# An antibody Fv against a Klebsiella/Raoultella prophage protein

The target is a prophage protein from the Klebsiella/Raoultella group, possibly a single domain of it.

Target sequence, whose residues carry no prefix: MNTEYFNGLKAGFKGAPLDAENAIFPVVDMINAASFLLRTAGRHETGMILLEIAEEYASLVAENINRGDTEAHDE

Starting Fv, with heavy (H:) and light (L:) chains each numbered sequentially: VH: EVQLVESGGGVVQPGGSLRLSCVASGFTFSYYSMNWVRQAPGKGLEWVAFVYYVVDLKYYAESVRGRFTISRDDSKNTVFLQMDSLRPEDTAIYYCAKGAGGYYEMLRGLALDHWGQGTLVTVSS VL: QSALTQPASVSGSPGQSITISCTGTTSDIGGDGYVSWYQQHPGKAPKAIIFDNSKRPSGISNRFSGSKFGNTASLTISGLQAEDEADYYCAALGGEFTLLFGGGTKVTVL

A model of the two together, with the target as the first chain:
Amino acid sequence: MNTEYFNGLKAGFKGAPLDAENAIFPVVDMINAASFLLRTAGRHETGMILLEIAEEYASLVAENINRGDTEAHDE
Amino acid sequence: EVQLVESGGGVVQPGGSLRLSCVASGFTFSYYSMNWVRQAPGKGLEWVAFVYYVVDLKYYAESVRGRFTISRDDSKNTVFLQMDSLRPEDTAIYYCAKGAGGYYEMLRGLALDHWGQGTLVTVSS
Amino acid sequence: QSALTQPASVSGSPGQSITISCTGTTSDIGGDGYVSWYQQHPGKAPKAIIFDNSKRPSGISNRFSGSKFGNTASLTISGLQAEDEADYYCAALGGEFTLLFGGGTKVTVL
Repeated sequence: MNTEYFNGLKAGFKGAPLDAENAIFPVVDMINAASFLLRTAGRHETGMILLEIAEEYASLVAENINRGDTEAHDE
Repeated sequence: EVQLVESGGGVVQPGGSLRLSCVASGFTFSYYSMNWVRQAPGKGLEWVAFVYYVVDLKYYAESVRGRFTISRDDSKNTVFLQMDSLRPEDTAIYYCAKGAGGYYEMLRGLALDHWGQGTLVTVSS
Repeated sequence: QSALTQPASVSGSPGQSITISCTGTTSDIGGDGYVSWYQQHPGKAPKAIIFDNSKRPSGISNRFSGSKFGNTASLTISGLQAEDEADYYCAALGGEFTLLFGGGTKVTVL
């Protein structure tokens, strides 16, 4: 993930936690909500949109951890 | 104690604009989705708009889509409703309502557990 | 406008039980749908009395109970009292995170 795209995602999720311990809960919540919508007649498109948002947020959190972990190793 | 206080209602001509505000207290505002619901004189409740708390995800009733904009400022514990191109049928009491879901309960954000007292919007010529 | 159908009025005598129906579709009330109920006294803001189909918020009497079967949700008020005279609205999640309200039911205590 390049830095410009990473920063764009961070801006889109302003106010959301980026550490793994706290971020896992919104990720689980969004996946549960998407799963519910995908199984409900007439809500498939909305469920797919929410699943994409959940993927983007989870990817942002993972990249944030990797950048922090990589910086610690470079010492 | 949860409190929601709406303001910004008034009388406006058709085609005009108004901006409603709702100031929240008594809970961690940034953890909850917020809603606007309206009630025309002598009529039932009509949901108007929703804003999520984790990401800028906004949804609108078809009757207001393209004319109304919901937004929130978590630093001021405030949710807004910008109403443009107002019509006589937009005349109603507008209620601010807090979603029941906590930080991780997106779907429960559509259950409205606390309501303000409302602000009256009248659209007439 | 209302996607959810409620009777316009329901009446009962003090001490009786009454039930208010709320009918929708498999896309809102049916299946794993989320239903809430609101009470509104004249001139007052609505108040949540049931959420998650059957759960009561803190401070709501256990005389109020919610249930659903198929595409119909039900609010039951047992031990009917004069202060229960109000308008009652059901709500359910529609498509794309929209909230659908029923048309409302006026409860009269005789």

All structures and all effects of sequence changes described here are computed predictions, not measurements.

## Step 1: H:E105N, H:M106F and L:S27E

Consider H:E105N, H:M106F and L:S27E, which together improve predicted binding. The starting Fv has no reliable pose, but this variant docks. In CDR-H3, the backbones of H:N105 and H:F106 hydrogen-bond to the target's D29, and the new ring packs against A33 and L50. In CDR-L1, the backbone of L:E27 bonds to R43. Removing an acid near D29 plausibly helps, although no replacement is tested alone. All three enter the incumbent, the best design so far.

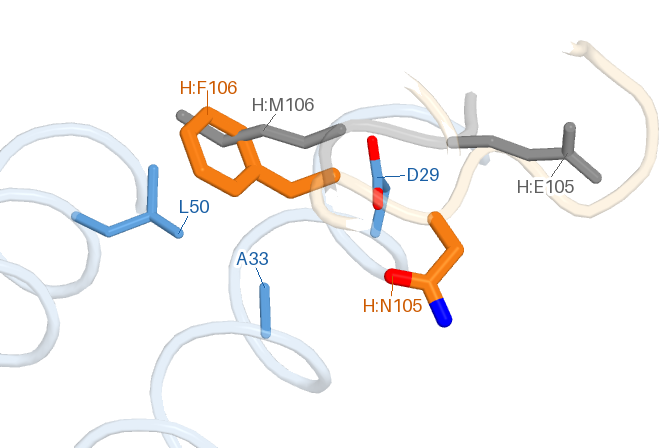
H:M106F and H:E105N beside D29, A33 and L50, with old side chains gray, new ones orange and target residues blue. Here and below, any dashes link polar atoms that lie close in one sampled model; the text goes by what most predictions agree on, which may be fewer bonds.

## Step 2: H:Y31F, L:L93Y and L:G95R

H:Y31F with L:L93Y and L:G95R appears to impair binding severely in the model. In the incumbent, H:Y31 of CDR-H1 rests on P17. In CDR-L3, L:L93 packs against F36 and R43 and bonds to R43 through its backbone, while L:G95 grazes R43. The variant has no dependable pose. Tyrosine may crowd the leucine's site, but the blame cannot be divided, and the incumbent stays.

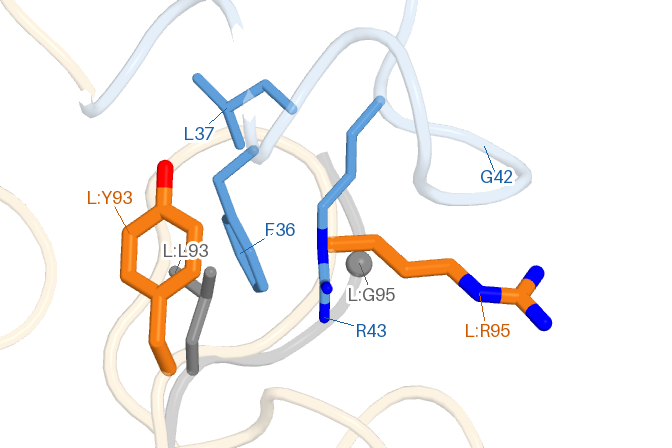
L:L93Y and L:G95R laid onto the earlier pose, near F36, L37, G42 and R43.

## Step 3: L:L93A and L:G94M

The predicted affinity conferred by L:L93A and L:G94M trails that of the incumbent. Both CDR-L3 positions offer backbone hydrogen bonds to R43, and the variant no longer docks convincingly. Alanine shortens the side chain that reaches F36, while methionine may restrict a backbone shape that glycine allows. Neither is kept.

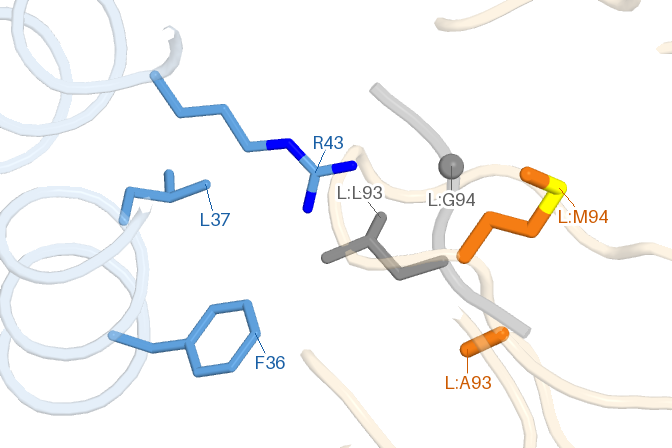
L:L93A and L:G94M with the target's F36, L37 and R43.

## Step 4: H:Y53F and L:G95F

What H:Y53F and L:G95F do to predicted binding is weaken it. H:Y53, in CDR-H2, lies against P26, and L:G95 only brushes R43. The pair removes a hydroxyl from one site and adds a ring to the other. With the pose now uncertain, the contacts cannot say which matters, and both are dropped.

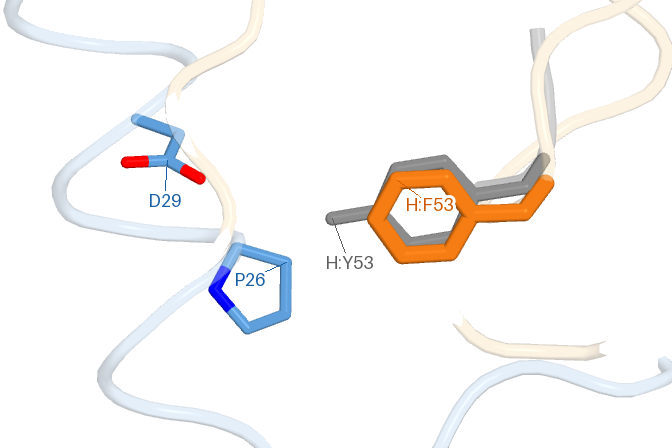
H:Y53F with the target's P26 and D29.

## Step 5: H:Y52M, H:Y59E and L:D32M

H:Y52M, H:Y59E and L:D32M render the binder much less potent in the prediction. The two CDR-H2 tyrosines pack against M30 and T46 respectively, and L:D32 of CDR-L1 meets F36. No credible pose remains. Giving up two broad rings at once may cost too much packing, and the incumbent is retained.

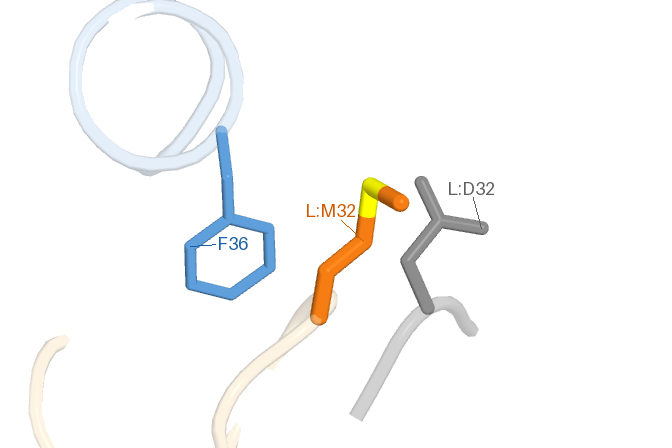
L:D32M with the target's F36.

## Step 6: H:L57Y and H:Y104K

The computed outcome of H:L57Y and H:Y104K is a strongly destabilized complex. H:L57 in CDR-H2 lightly touches I49, L50 and I53, while H:Y104 in CDR-H3 packs against F25. The variant cannot be placed reliably. Tyrosine may be too large at the first site, or lysine's charge unwelcome beside F25. Both are discarded.

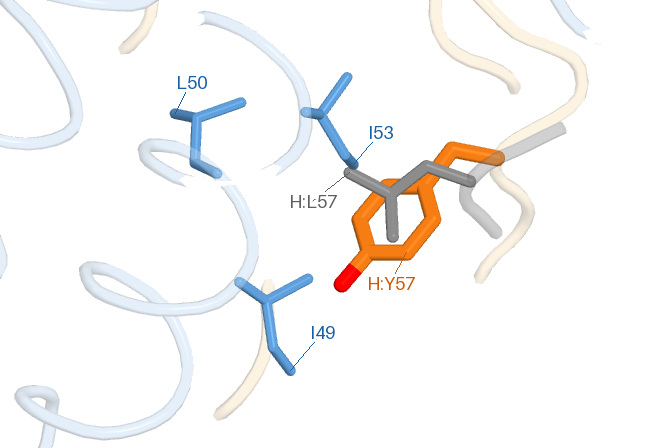
H:L57Y with the target's I49, L50 and I53.

## Step 7: H:Y52F and L:E27S

Consider H:Y52F with L:E27S, a pair that worsens predicted binding. H:Y52 packs against M30, and L:E27, here returned to serine, bonds to R43 through its backbone. Both contacts could in principle survive, yet the pose becomes doubtful. The tyrosine hydroxyl or the acid's attraction to R43 may therefore matter, and the incumbent keeps both.

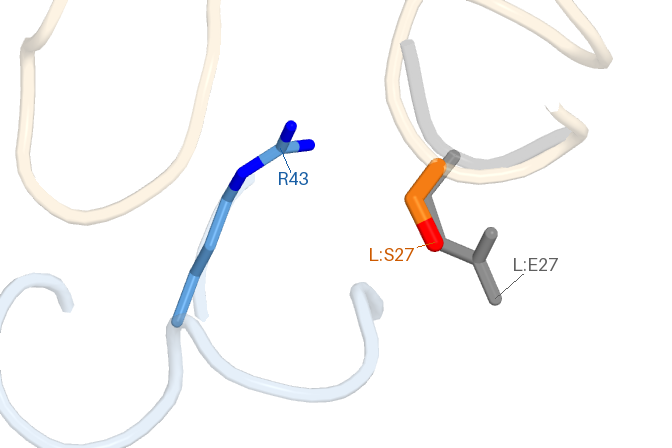
L:E27S laid onto the earlier pose, next to R43.

## Step 8: H:L57I and H:L107Y

H:L57I with H:L107Y appears to impair modelled binding. The first changes the branching of a side chain at the edge of I49, L50 and I53. The second puts a ring where a CDR-H3 leucine packs against F36. A poorer steric fit is possible, but there is no trustworthy pose to show it, and neither is adopted.

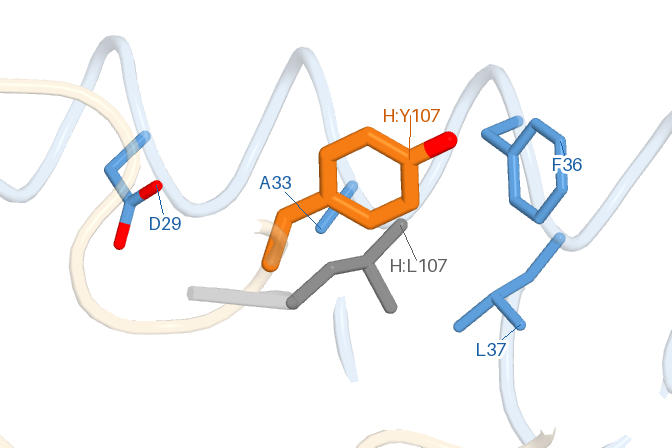
H:L107Y with the target's D29, A33, F36 and L37.

## Step 9: L:G95R and L:F97W

The predicted affinity conferred by L:G95R and L:F97W exceeds that of the incumbent. In CDR-L3, L:F97 packs against T46, and the larger tryptophan also reaches L50. L:R95 skims G42 and R43, adding little to the glycine's contact. Elsewhere, H:Y53 gains packing and a hydrogen bond with D29, H:Y59 gains a bond to T46, and L:D28 loses its salt bridge to R43.

Extra nonpolar coverage by tryptophan is a plausible cause, though it is not isolated. The result also shows that L:G95R, part of step 2, can be tolerated. Both replacements carry forward.

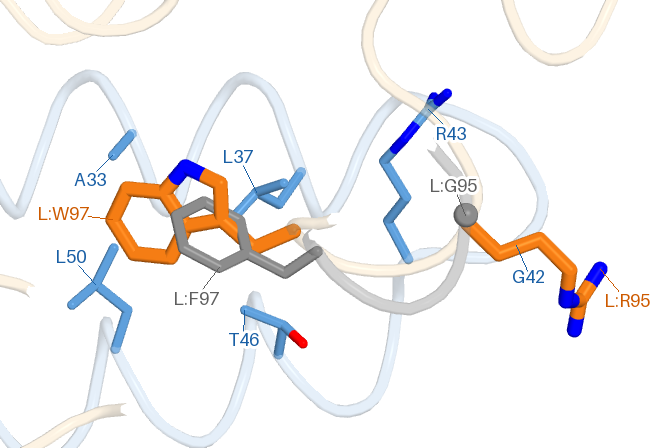
L:F97W and L:G95R among A33, L37, G42, R43, T46 and L50.

## Step 10: H:Y103F and L:L93E

What H:Y103F and L:L93E do to predicted binding is weaken it sharply. H:Y103 in CDR-H3 bonds to the backbone of N22 and packs against F25 and P26. Phenylalanine cannot make that bond and, in a shifted pose, lies against A16, P26 and Y57. L:E93 keeps the leucine's contacts with R43 and adds a salt bridge, but gives up F36.

H:F106 picks up L50, while the new contacts of H:Y53 with D29 and the bond from H:Y59 to T46 disappear. The salt bridge apparently cannot offset these losses, so the incumbent stands.

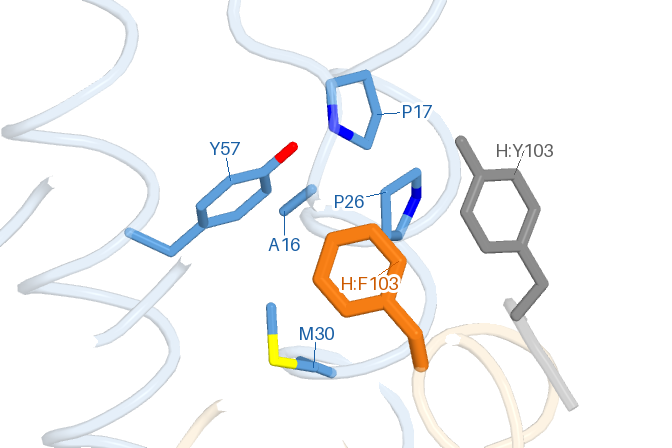
H:Y103F near A16, P17, P26, M30 and Y57, with the old binder laid onto the new pose.

## Step 11: H:V55E and H:L107M

H:V55E and H:L107M render the binder far less potent in the model. H:V55 of CDR-H2 sits against F13 and I53, and H:L107 against F36. The variant finds no convincing pose. Methionine is a mild change, so the likelier culprit is glutamate, whose charge would be costly to bury against two nonpolar residues. Neither is retained.

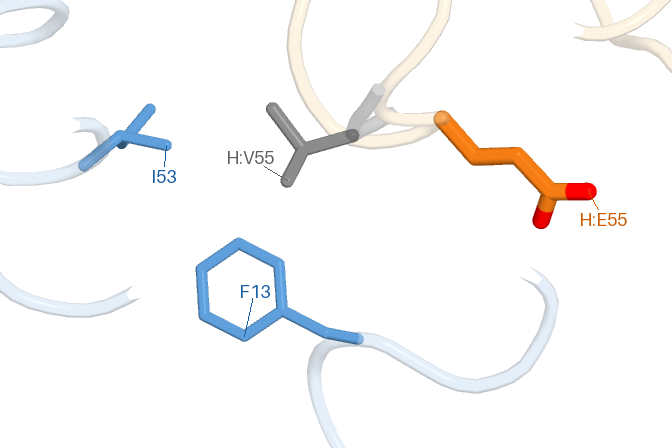
H:V55E laid onto the earlier pose, next to F13 and I53.

## Step 12: H:V54L and L:G33N

The computed outcome of H:V54L and L:G33N is a more stable complex. In CDR-H2, H:V54 packs against F13, P26 and M30. Leucine keeps F13 and M30 and exchanges P26 for A16 and Y57, suggesting that its length fills this hydrophobic patch better. In CDR-L1, L:G33 has no consistent contact, whereas asparagine brushes F36 and R43.

Packing also appears between H:F106 and L50, H:L107 and A33, and L:E96 and E45. Hydrogen bonds from H:Y52 to D29 and H:Y103 to N22 are lost, as is H:Y53's packing on D29. The pair, whose contributions cannot be separated, joins the incumbent.

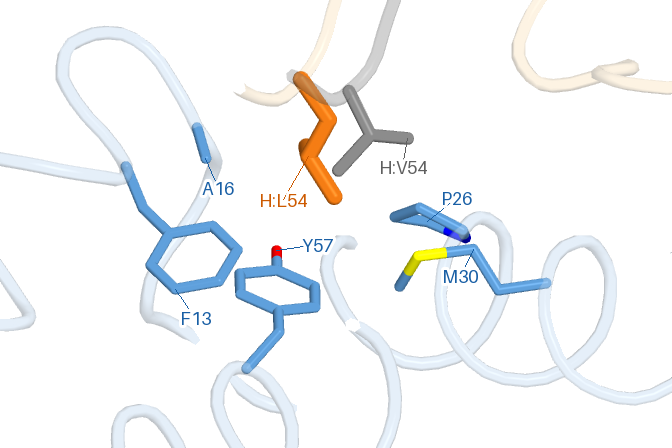
H:V54L among F13, A16, P26, M30 and Y57.

## Step 13: H:Y52F, L:E27S and L:E96D

Consider H:Y52F, L:E27S and L:E96D, which greatly worsen predicted binding. The first two repeat step 7, altering residues that meet M30 and, in the light chain, A41 and R43. L:E96 in CDR-L3 bonds backbone to backbone with G42, packs against R43 and the like-charged E45, and hydrogen-bonds to both the backbone and side chain of T46.

Docking becomes unreliable. Aspartate may be too short for this network, but its companions have already been unfavorable without it. The incumbent is unchanged.

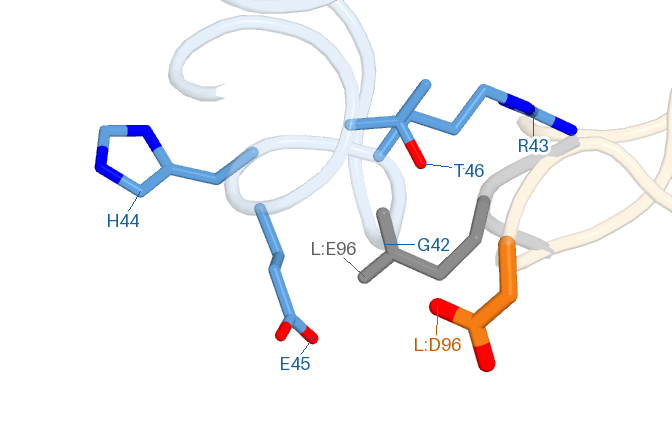
L:E96D laid onto the earlier pose, beside G42, R43, H44, E45 and T46.

## Step 14: H:N105V and L:E96N

H:N105V with L:E96N appears to impair modelled binding severely. H:N105 now only grazes D29, while L:E96 holds the G42 to T46 stretch. Asparagine would relieve repulsion from E45, yet no firm pose results. Glutamate's reach and bonding may outweigh that repulsion, or the branched valine may distort CDR-H3. Both are set aside.

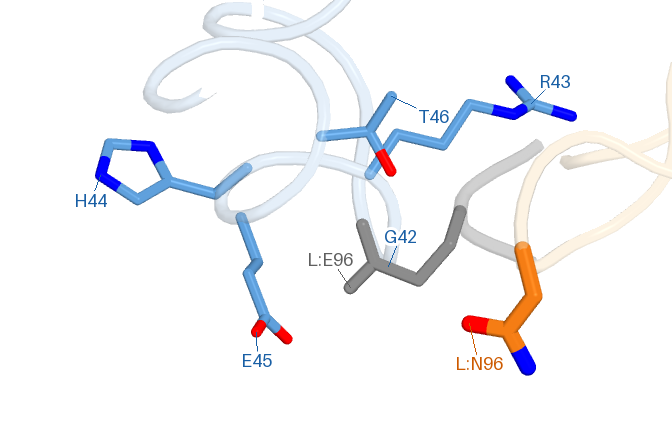
L:E96N with the target's G42, R43, H44, E45 and T46.

## Step 15: H:N105D, H:L107F and L:R95N

The predicted affinity conferred by H:N105D, H:L107F and L:R95N falls far below that of the incumbent. H:F107 packs against A33 and F36 as leucine does, and L:N95 keeps the light touch on G42 and R43. The clearest difference is that H:D105 brings a negative charge close to D29 in place of a neutral amide. Repulsion is thus the leading inference, and none of the three is kept.

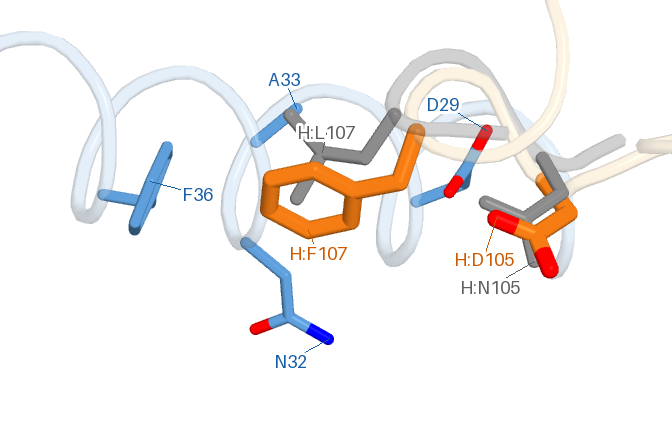
H:L107F and H:N105D near D29, N32, A33 and F36.

## Step 16: H:Y104F and H:L107P

What H:Y104F and H:L107P do to predicted binding is leave it about as it is. H:Y104 packs against P17, F25 and P26, whereas phenylalanine merely brushes D29. Proline gives up the leucine's hold on A33 and F36.

Other residues seem to compensate. H:Y103 takes over P17, H:F106 trades L50 for F36, and L:D32 forms a salt bridge with R39. CDR-H3 apparently has more than one workable arrangement, but without a gain the incumbent remains.

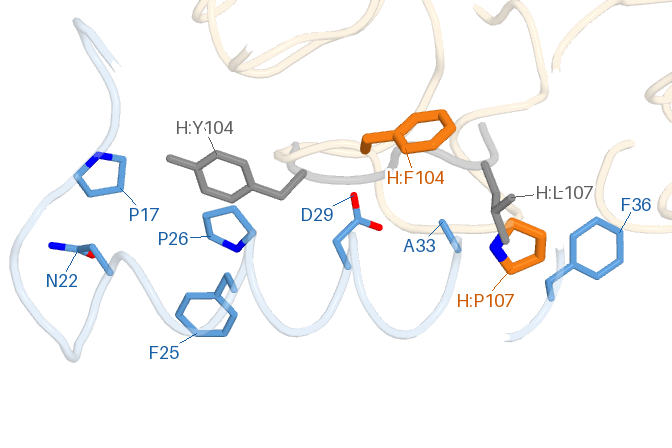
H:Y104F and H:L107P among P17, N22, F25, P26, D29, A33 and F36.

## Step 17: H:F106V and H:L107Y

H:F106V and H:L107Y render the binder less potent in the prediction. H:F106 bonds to D29 through its backbone and packs against A33 and L50, while valine meets only N32. H:Y107 retains A33 and F36 and adds packing on N32 and a bond to its backbone.

In the light chain, L:L93 gains F36, L:E96 and L:W97 pack against T46, and L:E96 leaves E45. These additions seemingly fail to make up for the phenylalanine, although H:L107Y also figures in the decline at step 8. The pair is dropped.

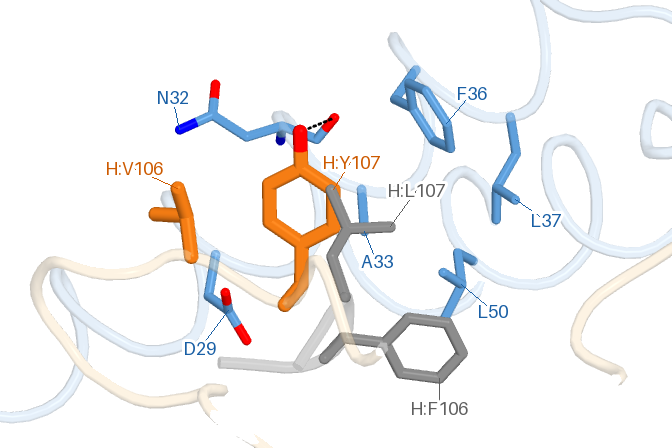
H:L107Y and H:F106V among D29, N32, A33, F36, L37 and L50.

## Step 18: H:Y52R and L:E96L

The computed outcome of H:Y52R and L:E96L is a greatly destabilized complex, with no reliable pose. Arginine puts a charge where a ring packs against M30, and leucine cannot make glutamate's side-chain hydrogen bonds to T46. Either could explain the decline, and the incumbent stays.

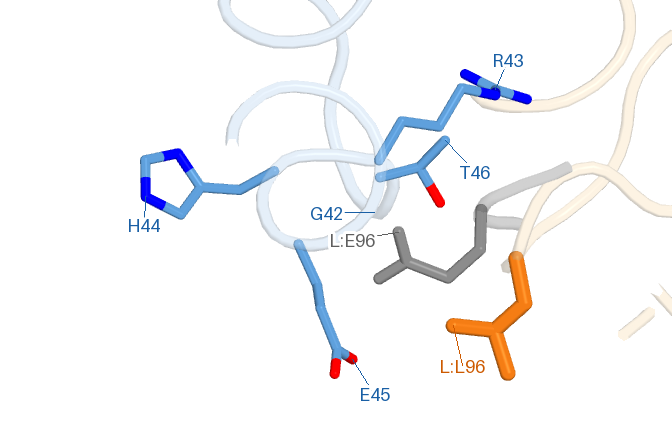
L:E96L laid onto the earlier pose, beside G42, R43, H44, E45 and T46.

## The resulting design

The best design is the incumbent from step 12, carrying H:V54L, H:E105N, H:M106F, L:S27E, L:G33N, L:G95R and L:F97W. It is predicted to bind far better than the start, though its modelled interface is only moderately certain.

Final sequence: VH: EVQLVESGGGVVQPGGSLRLSCVASGFTFSYYSMNWVRQAPGKGLEWVAFVYYLVDLKYYAESVRGRFTISRDDSKNTVFLQMDSLRPEDTAIYYCAKGAGGYYNFLRGLALDHWGQGTLVTVSS VL: QSALTQPASVSGSPGQSITISCTGTTEDIGGDNYVSWYQQHPGKAPKAIIFDNSKRPSGISNRFSGSKFGNTASLTISGLQAEDEADYYCAALGREWTLLFGGGTKVTVL

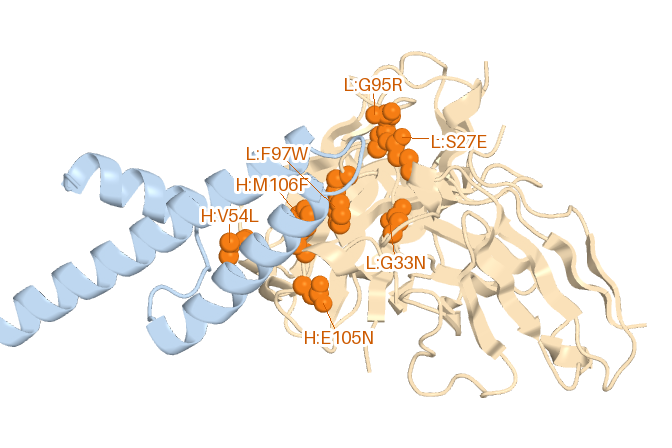
The whole final complex, with the target pale blue, the binder pale orange and side chains that differ from the start as orange spheres.

## What the predictions favor for this target

The predictions favor nonpolar side chains across the target's helices. H:L54 covers F13, A16, M30 and Y57, H:V55 meets F13 and I53, and H:Y52 rests on M30. H:F106 packs against A33 and L50, and L:W97 settles against L37 in this design. H:Y104 covers P17, F25 and P26, and H:L107 covers A33 and F36, although those two can change together at little predicted cost.

The polar anchors are D29 and the stretch from G42 to T46. D29 takes a backbone bond from H:F106, with a neutral asparagine favored at H:105. R43 bonds to the backbones of L:E27, L:L93 and L:G94, so loop shape probably matters there. T46 bonds to H:Y59 and L:E96, which argues for a tyrosine and a full-length glutamate.

The predictions discourage an acid beside D29, charge against the hydrophobic patches, a small residue at H:106, and trading packing for a salt bridge to R43. Every variant that changes H:Y52, L:L93 or L:E96 also fares worse. Because replacements always come in groups, these preferences remain inferences about the individual positions.